Our target was the putative septation protein SpoVG from Eubacteriales.

Target sequence: MAKAQTQAAKQAAPEKTAEQNPVNYDVRIFNAKSSGTQRATASVNINGAFAVRGVKVLESNKGLFVAMPQYKVGSEYKDICFPCTKESREQFNAAVMKAYEQTLSQTHTQAEAPTPQRTQTMSGQSM

Starting binder: GEYYIYMELEITERMKEAAIELLKKNKAIEYNINEMYSEGDTAYYNLYFWTEDEKDLEIAEEVEEEIERIIEELKEEEQ

The two are predicted to dock like this:
Amino acid sequence: MAKAQTQAAKQAAPEKTAEQNPVNYDVRIFNAKSSGTQRATASVNINGAFAVRGVKVLESNKGLFVAMPQYKVGSEYKDICFPCTKESREQFNAAVMKAYEQTLSQTHTQAEAPTPQRTQTMSGQSM
Amino acid sequence: GEYYIYMELEITERMKEAAIELLKKNKAIEYNINEMYSEGDTAYYNLYFWTEDEKDLEIAEEVEEEIERIIEELKEEEQ
């Protein structure tokens, strides 16, 4: 009678960190103000594939924060959609805040700047 | 305009329920609460609440303090 027992071979190592495939957030800012409670409205395109509208930059007692579009359920409000991990929420919020700050720094731009021509056609994207 | 209080909370479900009861108790308060993620027996919440009139800001600030107080009290009861 054979007594040999074979164990499974070692599994491949897991992939590296979750940051191996970072999420791209393309933010457009509307109605930016440097003061008051409602500082801006934003739209966020995620990975060129999913658009979120009605994002707001609000002033609170702790400074500015990013509010998602929301709806009321009974006595409370809930976000319609939201980044559902710590990293994604931090990155989403940072992208919105960066865009807001950049828009404010450009509010004194004189004439509407011409749309930049597509100068990025020479860059080779891999991956 | 509106006056916003923002809080990030790492709390148990029981502590979250206690905070919600304080928010509901005050009719001048509207609130939004969302779980960002959880670790072990606690979860991280973004909570923001507001009054429609900024002249009611003292009410919102008192509620913030009450929430902090009840959370600390409940943490001590776990001992």

Treat every structure and every effect on binding in what follows as an informed guess from a structure prediction model; none of it was measured.

## Variant 1

The first variant carried glutamate 2 to tyrosine, tyrosine 31 to asparagine and asparagine 46 to aspartate. Its affinity for the target was estimated to be far lower than that of the parent, so the starting design stayed the parent. In the parent, Tyr31, on the binder's second strand, lay against the target's Ser75 and Glu76 and hydrogen-bonded to Glu76. Asn31 lost all of that and kept only the backbone pairing with the target's Tyr77. Asp46, on strand three, gained a salt bridge with the target's Arg89, while Tyr2 kept the backbone hydrogen bond to the target's Thr37. The new salt bridge evidently didn't compensate, perhaps because asparagine is too small to replace the lost aromatic surface.

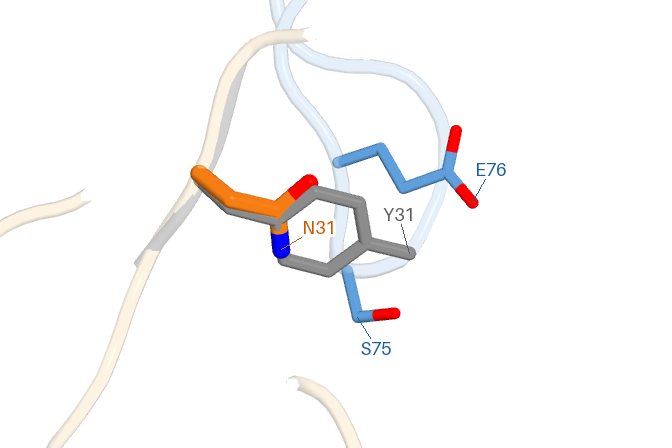
Tyrosine 31 to asparagine, with the old side chain in gray, the new one in orange and the target's Ser75 and Glu76 in blue. Only one of the repeated predictions is pictured each time, with dashes for its possible hydrogen bonds; a bond that most other predictions lack is treated as absent in the text.

## Variant 2

Next came tyrosine 31 to leucine, asparagine 32 to glutamate and glutamate 35 to arginine, all on strand two. In silico, the variant's affinity declined sharply relative to the parent, which was kept. The model couldn't place this binder dependably, so there are no new contacts to read. We do know what was at stake: Tyr31's contacts with the target's Ser75 and Glu76, and Asn32's hydrogen bonds to the target's Gln70 and Asp79. One plausible problem is Glu32, which would bring a negative charge towards Asp79, itself negative.

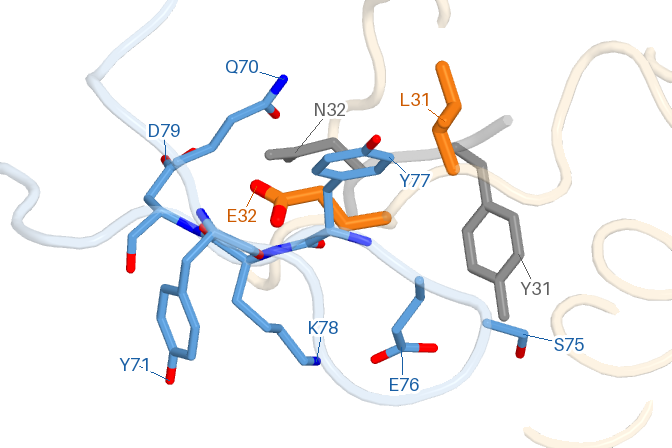
Asparagine 32 to glutamate and tyrosine 31 to leucine, laid onto the earlier design's pose, near the target's Gln70, Tyr71, Ser75, Glu76, Tyr77, Lys78 and Asp79.

## Variant 3

Logged: glutamate 2 to lysine, glutamate 30 to aspartate, glutamate 64 to alanine. Predicted affinity for the target: about the same, and the parent was retained. On strand two, Glu30 had formed a salt bridge with the target's Lys72 and rested on Tyr77. Asp30 kept the Tyr77 contact but lost the salt bridge, probably because its side chain is shorter. On the second helix, Ala64 gave up Glu64's hydrogen bond to the target's Asn61 and its salt bridge with Lys62. Lys2 still made the backbone bond to Thr37. The contacts don't explain why losing two salt bridges cost so little.

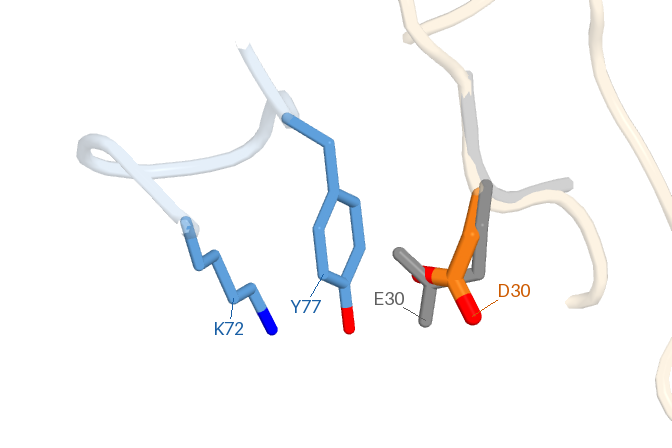
Glutamate 30 to aspartate, beside the target's Lys72 and Tyr77.

## Variant 4

This one combined asparagine 32 to phenylalanine, asparagine 34 to tyrosine and glutamate 64 to histidine. The likely effect was that binding got much weaker, and the parent stayed in place. Phe32 still lay against the target's Tyr77, but the hydrogen bonds from Asn32 to Gln70 and Asp79 were gone. Tyr34 still touched Asp79, without Asn34's hydrogen bonds to that residue's side chain and backbone. His64 made no steady contact, and Glu30 lost its hold on the target's Lys72 and Tyr77. The likeliest reading is that larger aromatic rings couldn't stand in for the polar side chains facing Asp79.

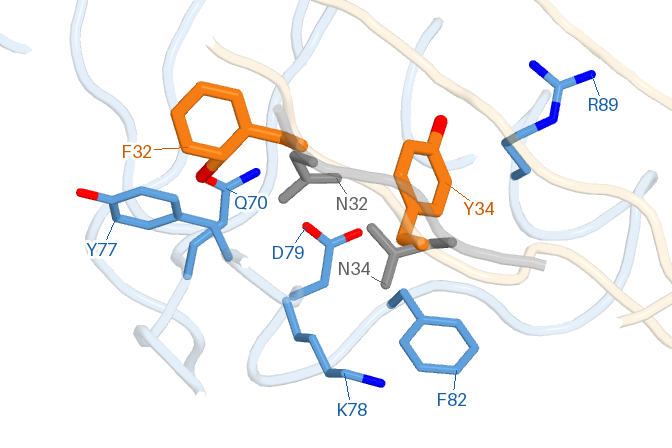
Asparagine 32 to phenylalanine and asparagine 34 to tyrosine, near the target's Gln70, Tyr77, Lys78, Asp79, Phe82 and Arg89.

## Variant 5

Here the mutations were glutamate 2 to proline, tyrosine 31 to phenylalanine and tyrosine 44 to methionine. With all three in place, the binder's affinity for the target was predicted to rise, and this variant became the new parent. Phe31 kept the packing against the target's Ser75 and Glu76 and the backbone pairing with Tyr77; only the side chain's hydrogen bond to Glu76 was lost. Pro2 kept the backbone bond to Thr37, and residue 44 had no steady target contact before or after. It may be that the aromatic ring at position 31 matters more than its hydroxyl, though the three mutations weren't separated.

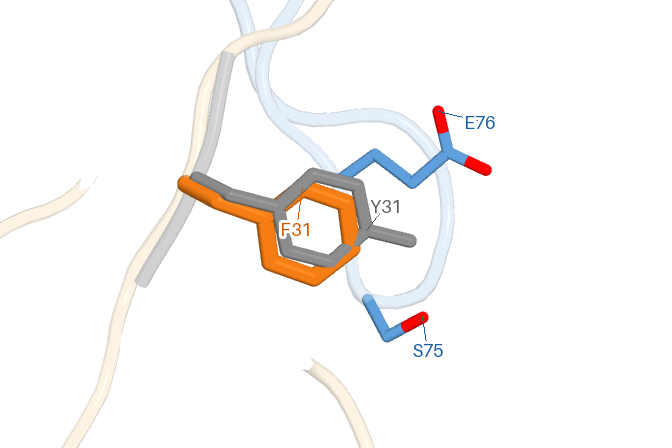
Tyrosine 31 to phenylalanine, against the target's Ser75 and Glu76.

## Variant 6

Isoleucine 20 to lysine, lysine 24 to arginine and methionine 36 to leucine were evaluated on the new parent, and the resulting binder was predicted to be about as tight as that parent, which was kept. On the first helix, Lys20 and Arg24 each formed a salt bridge with the target's Glu76, and Arg24 also settled against Ser75. On strand two, Leu36 kept Met36's contact with the target's Arg89 but lost the one with Phe82. Two positive side chains reaching for the same glutamate may be partly redundant, which could be why the extra charge pairs brought no clear gain.

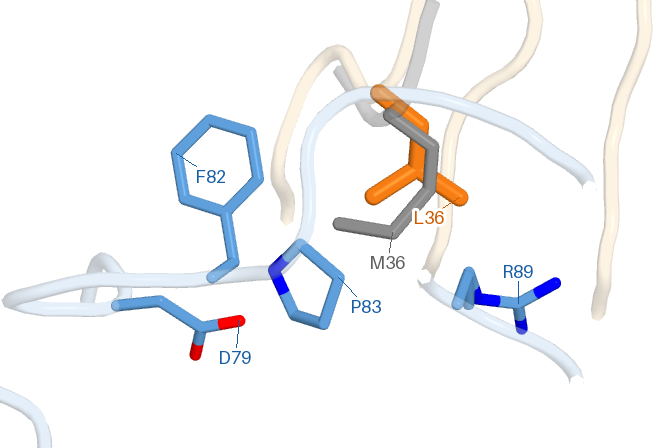
Methionine 36 to leucine, near the target's Asp79, Phe82, Pro83 and Arg89.

## Variant 7

This variant held isoleucine 20 to arginine, asparagine 32 to leucine and methionine 36 to aspartate. Its affinity for the target was estimated to be lower than that of the parent, which therefore stayed. Leu32 touched more of the target than Asn32 had, reaching Gln70, Tyr77, Lys78 and Asp79, but formed no hydrogen bonds. Meanwhile Arg20 gained a salt bridge with the target's Glu76, and Asp36 one with Arg89. A likely weakness is Leu32, whose greasy side chain can't satisfy the polar groups that Asn32 had bonded.

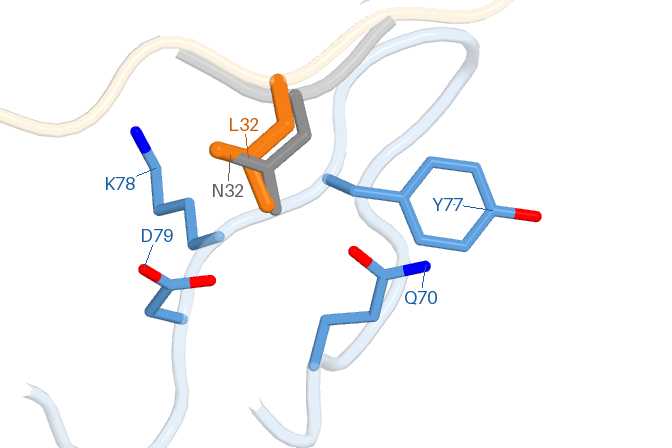
Asparagine 32 to leucine, among the target's Gln70, Tyr77, Lys78 and Asp79.

## Variant 8

Now tyrosine 4 to phenylalanine, asparagine 34 to phenylalanine and tyrosine 48 to tryptophan. In silico, the variant's affinity declined relative to the parent, and the parent was retained. On strand one, Phe4 kept every listed contact of Tyr4: the target's Thr37, Leu58, Ser60 and Phe65, plus the backbone pairing with Asn61. On strand three, Trp48 spread over Leu58, Phe65, Ala67 and Gln70, but lost Tyr48's hydrogen bond to Gln70. Phe34 lost the hydrogen bond to Asp79 and lay on Phe82 and Arg89 instead. Losing two side-chain hydrogen bonds could well outweigh the wider packing.

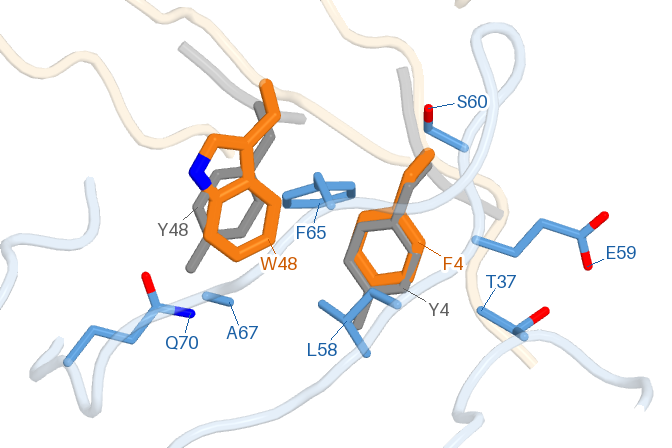
Tyrosine 4 to phenylalanine and tyrosine 48 to tryptophan, over the target's Thr37, Leu58, Glu59, Ser60, Phe65, Ala67 and Gln70.

## Variant 9

Logged: proline 2 to histidine, glutamate 8 to glutamine, tryptophan 50 to methionine. Predicted affinity for the target: much worse, with the parent unchanged. His2 kept the backbone bond to Thr37. On strand one, Gln8 lost Glu8's salt bridge with the target's Arg89, as expected for a neutral side chain. On strand three, Trp50 had lain against the target's Tyr77, and Met50 made no steady contact at all. Either loss might have hurt, and this variant can't tell them apart.

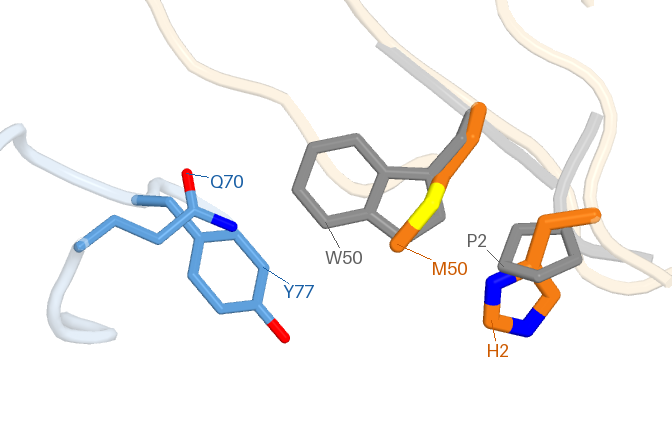
Proline 2 to histidine and tryptophan 50 to methionine, with the target's Gln70 and Tyr77.

## Variant 10

The mutations were lysine 24 to histidine, asparagine 32 to tryptophan and glutamate 35 to valine. The likely effect was that binding got far weaker, so the parent remained. Trp32 held a hydrogen bond to the target's Asp79 but lost the one to Gln70 and the contact with Tyr77. Its neighbour Asn34 no longer rested on Asp79. His24 was as loosely placed near Ser75 as Lys24 had been. Tryptophan is probably too bulky for a spot where asparagine had served Gln70, Tyr77 and Asp79 together.

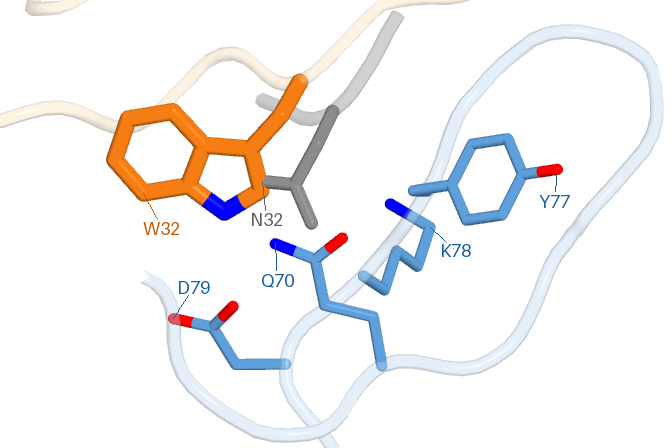
Asparagine 32 to tryptophan, near the target's Gln70, Tyr77, Lys78 and Asp79.

## Variant 11

Then glutamate 8 to glycine, glutamate 35 to arginine and glutamate 64 to aspartate. A binder carrying these was predicted to lose affinity for the target, and the parent was kept. Gly8 has no side chain to pair with the target's Arg89, so that salt bridge vanished. Asp64 only grazed Asn61, where Glu64 had bonded to it and formed a salt bridge with Lys62. Arg35, like Glu35, hardly met Phe82. Lost charge pairing is a reasonable suspect, at position 8, position 64 or both.

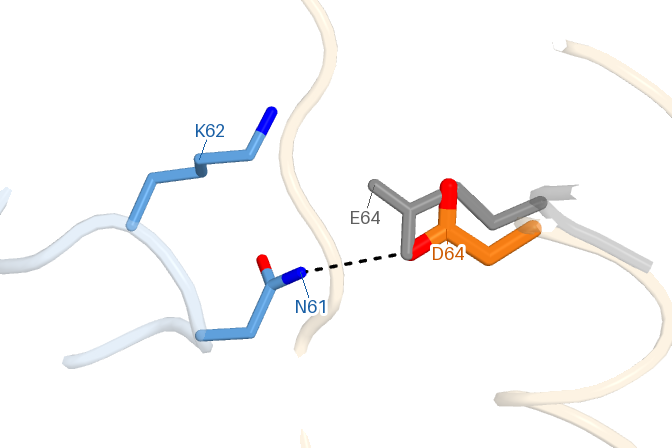
Glutamate 64 to aspartate, near the target's Asn61 and Lys62.

## Variant 12

Glutamate 30 to glutamine, phenylalanine 31 to tyrosine and asparagine 46 to histidine were evaluated together, and the resulting binder was predicted to be looser than the parent, which stayed. Tyr31 regained the hydrogen bond to the target's Glu76 and kept the rest of Phe31's contacts. Gln30 still lay on Tyr77 but, being neutral, lost the salt bridge with Lys72. His46 lost Asn46's hydrogen bond to Arg89. The returning tyrosine didn't rescue the variant, though its own effect can't be isolated.

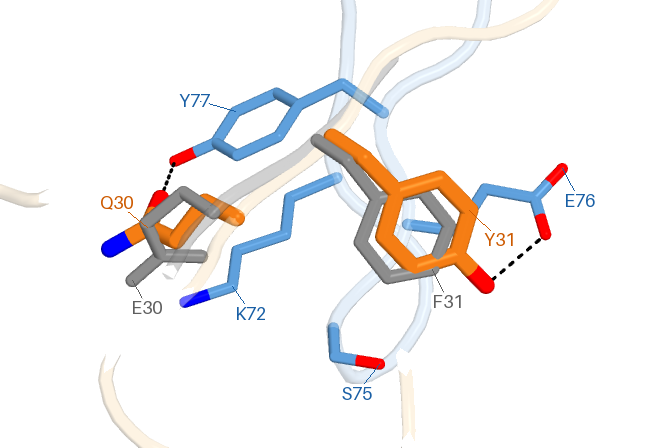
Phenylalanine 31 to tyrosine and glutamate 30 to glutamine, near the target's Lys72, Ser75, Glu76 and Tyr77.

## Variant 13

This variant had isoleucine 5 to tyrosine, phenylalanine 31 to lysine and tyrosine 37 to glutamate. Its affinity was estimated to be lower than that of the parent, which was retained. Lys31 still touched the target's Glu76 and paired with Tyr77 through the backbone, but left Ser75. Glu37 lost Tyr37's contact with Lys86, keeping Thr85 and adding a backbone pairing with Cys84. Tyr5 stayed on Asn61, yet neighbouring Tyr6 lost its backbone bonds to Asn61 and Lys62. Replacing two aromatic rings with charged chains probably sacrificed useful packing.

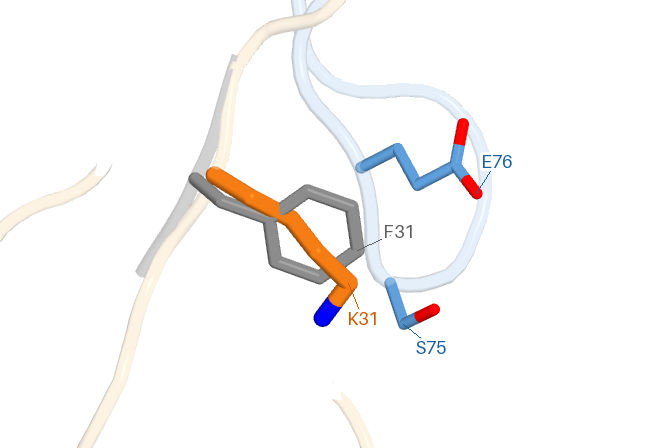
Phenylalanine 31 to lysine, beside the target's Ser75 and Glu76.

## Variant 14

Tyrosine 4 to leucine came with isoleucine 20 to valine and glutamate 64 to phenylalanine. In silico, affinity declined relative to the parent, and the parent held its place. Leu4 kept all of Tyr4's listed contacts, and Val20 was as marginal near the target's Glu76 as Ile20. The clear loss was at position 64, where Phe64 can't form Glu64's salt bridge with Lys62 and also lost the bond to Asn61. That may have contributed.

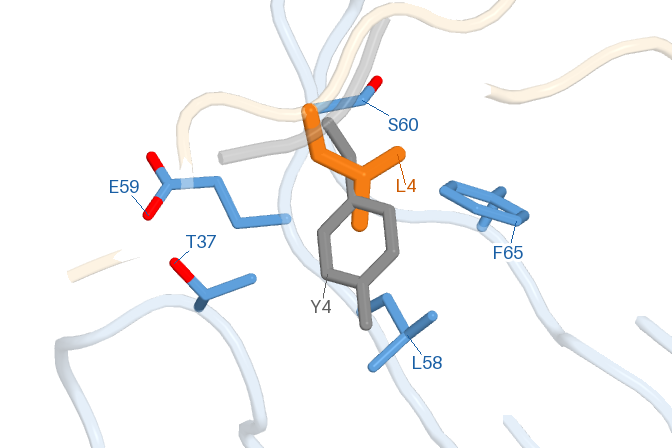
Tyrosine 4 to leucine, over the target's Thr37, Leu58, Glu59, Ser60 and Phe65.

## Variant 15

Logged: isoleucine 5 to valine, tyrosine 6 to proline, glutamate 17 to arginine. Affinity for the target: predicted to be roughly maintained, with no change of parent. Val5 still lay against the target's Asn61. Pro6 kept the backbone bond to Lys62 and touched Ser60, but lost the bonds to Asn61 and Arg89 and the packing on Phe65. Residue 17 met nothing steadily. New contacts, including Tyr3 on Asn61 and Tyr48 on Ala67, may have offset those losses.

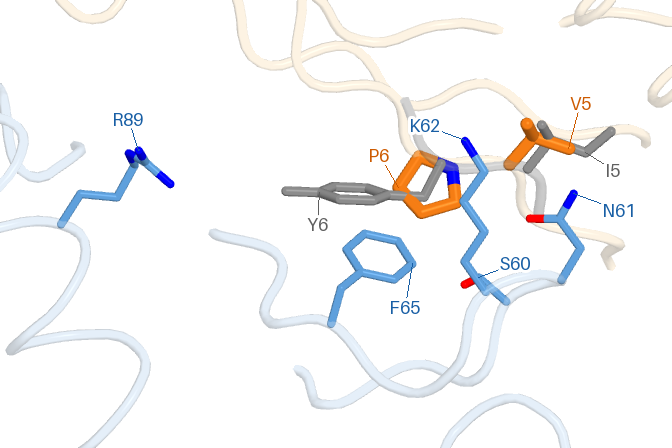
Tyrosine 6 to proline and isoleucine 5 to valine, near the target's Ser60, Asn61, Lys62, Phe65 and Arg89.

## Variant 16

Next were tyrosine 6 to histidine, lysine 24 to arginine and glutamate 54 to arginine. The likely effect was that binding got stronger, and this variant became the parent. His6 kept the backbone bond to the target's Lys62 and the packing on Phe65, while losing the bonds to Asn61 and Arg89. Arg24 gained a hydrogen bond to Ser75 and a salt bridge with Glu76. Residue 54 had no steady contact either way. Arg24's charge pairing is an attractive explanation, but it had also appeared in variant 6 without a clear gain, so the credit stays shared.

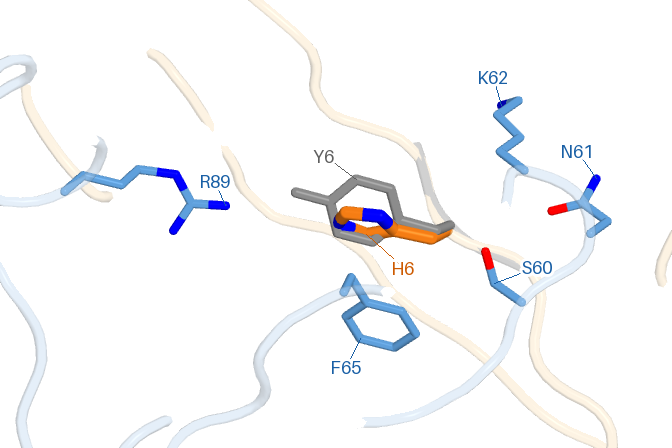
Tyrosine 6 to histidine, near the target's Ser60, Asn61, Lys62, Phe65 and Arg89.

## Variant 17

Finally, methionine 36 to histidine, glycine 40 to tyrosine and tyrosine 48 to glutamate. With these, the binder's affinity for the target was predicted to fall steeply, and the parent was kept. His36 still met the target's Arg89, and Tyr40 touched nothing steadily. Glu48 stayed on Phe65 but lost Ala67 and the hydrogen bond to Gln70, and it sat close to the target's Asp79. Repulsion between those two negative charges is a likely contributor.

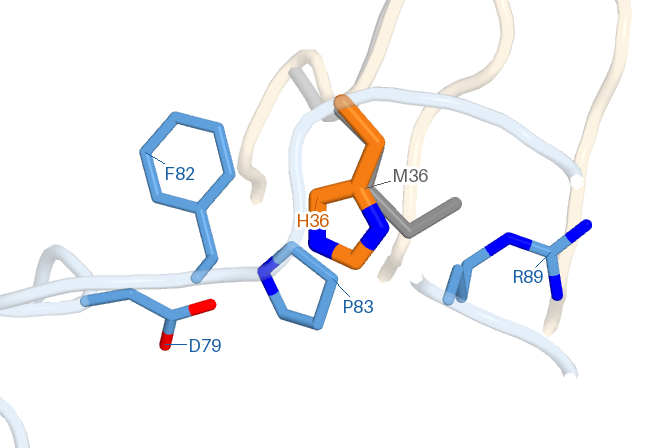
Methionine 36 to histidine, near the target's Asp79, Phe82, Pro83 and Arg89.

## The best design

Variant 16 finished as the best design, predicted to bind better than the starting one.

Final binder: GPYYIHMELEITERMKEAAIELLRKNKAIEFNINEMYSEGDTAMYNLYFWTEDRKDLEIAEEVEEEIERIIEELKEEEQ

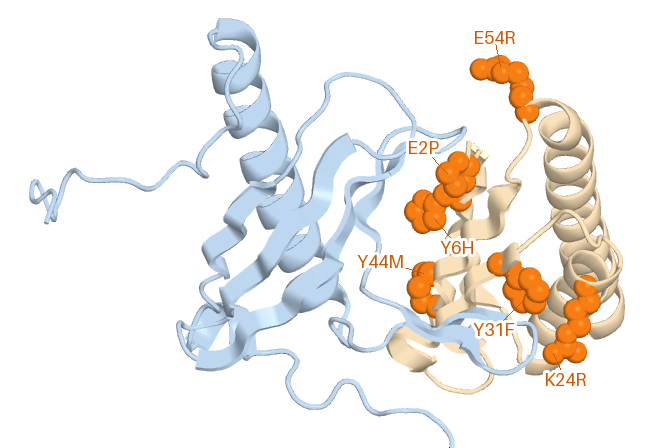
The whole final complex, with the target in pale blue, the binder in pale orange and the side chains that differ from the start as orange spheres.

## What this target wants from a binder

The predictions favor an aromatic side chain at binder position 31, against the target's Ser75 and Glu76. Phenylalanine arrived with a gain, whereas asparagine, leucine and lysine all came in weaker variants. They also favor small, polar asparagines at 32 and 34, facing Gln70 and Asp79: every replacement tried there, whether aromatic, greasy or charged, came with a loss.

Tyr48 and Trp50 look worth keeping for the target's Phe65, Gln70 and Tyr77, and a negative charge at 48 is best avoided. Glutamate suits position 8, opposite Arg89. Glutamates at 30 and 64 can pair with Lys72 and Lys62, but one variant lost both pairings at little predicted cost. Arginine at 24 can reach Glu76, and histidine at 6 was compatible with the best design. Position 2 tolerated varied side chains because its contact runs through the backbone.

Added salt bridges didn't reliably help, and nor did broader packing that gave up hydrogen bonds. Since mutations always came in threes, these are leanings rather than proofs.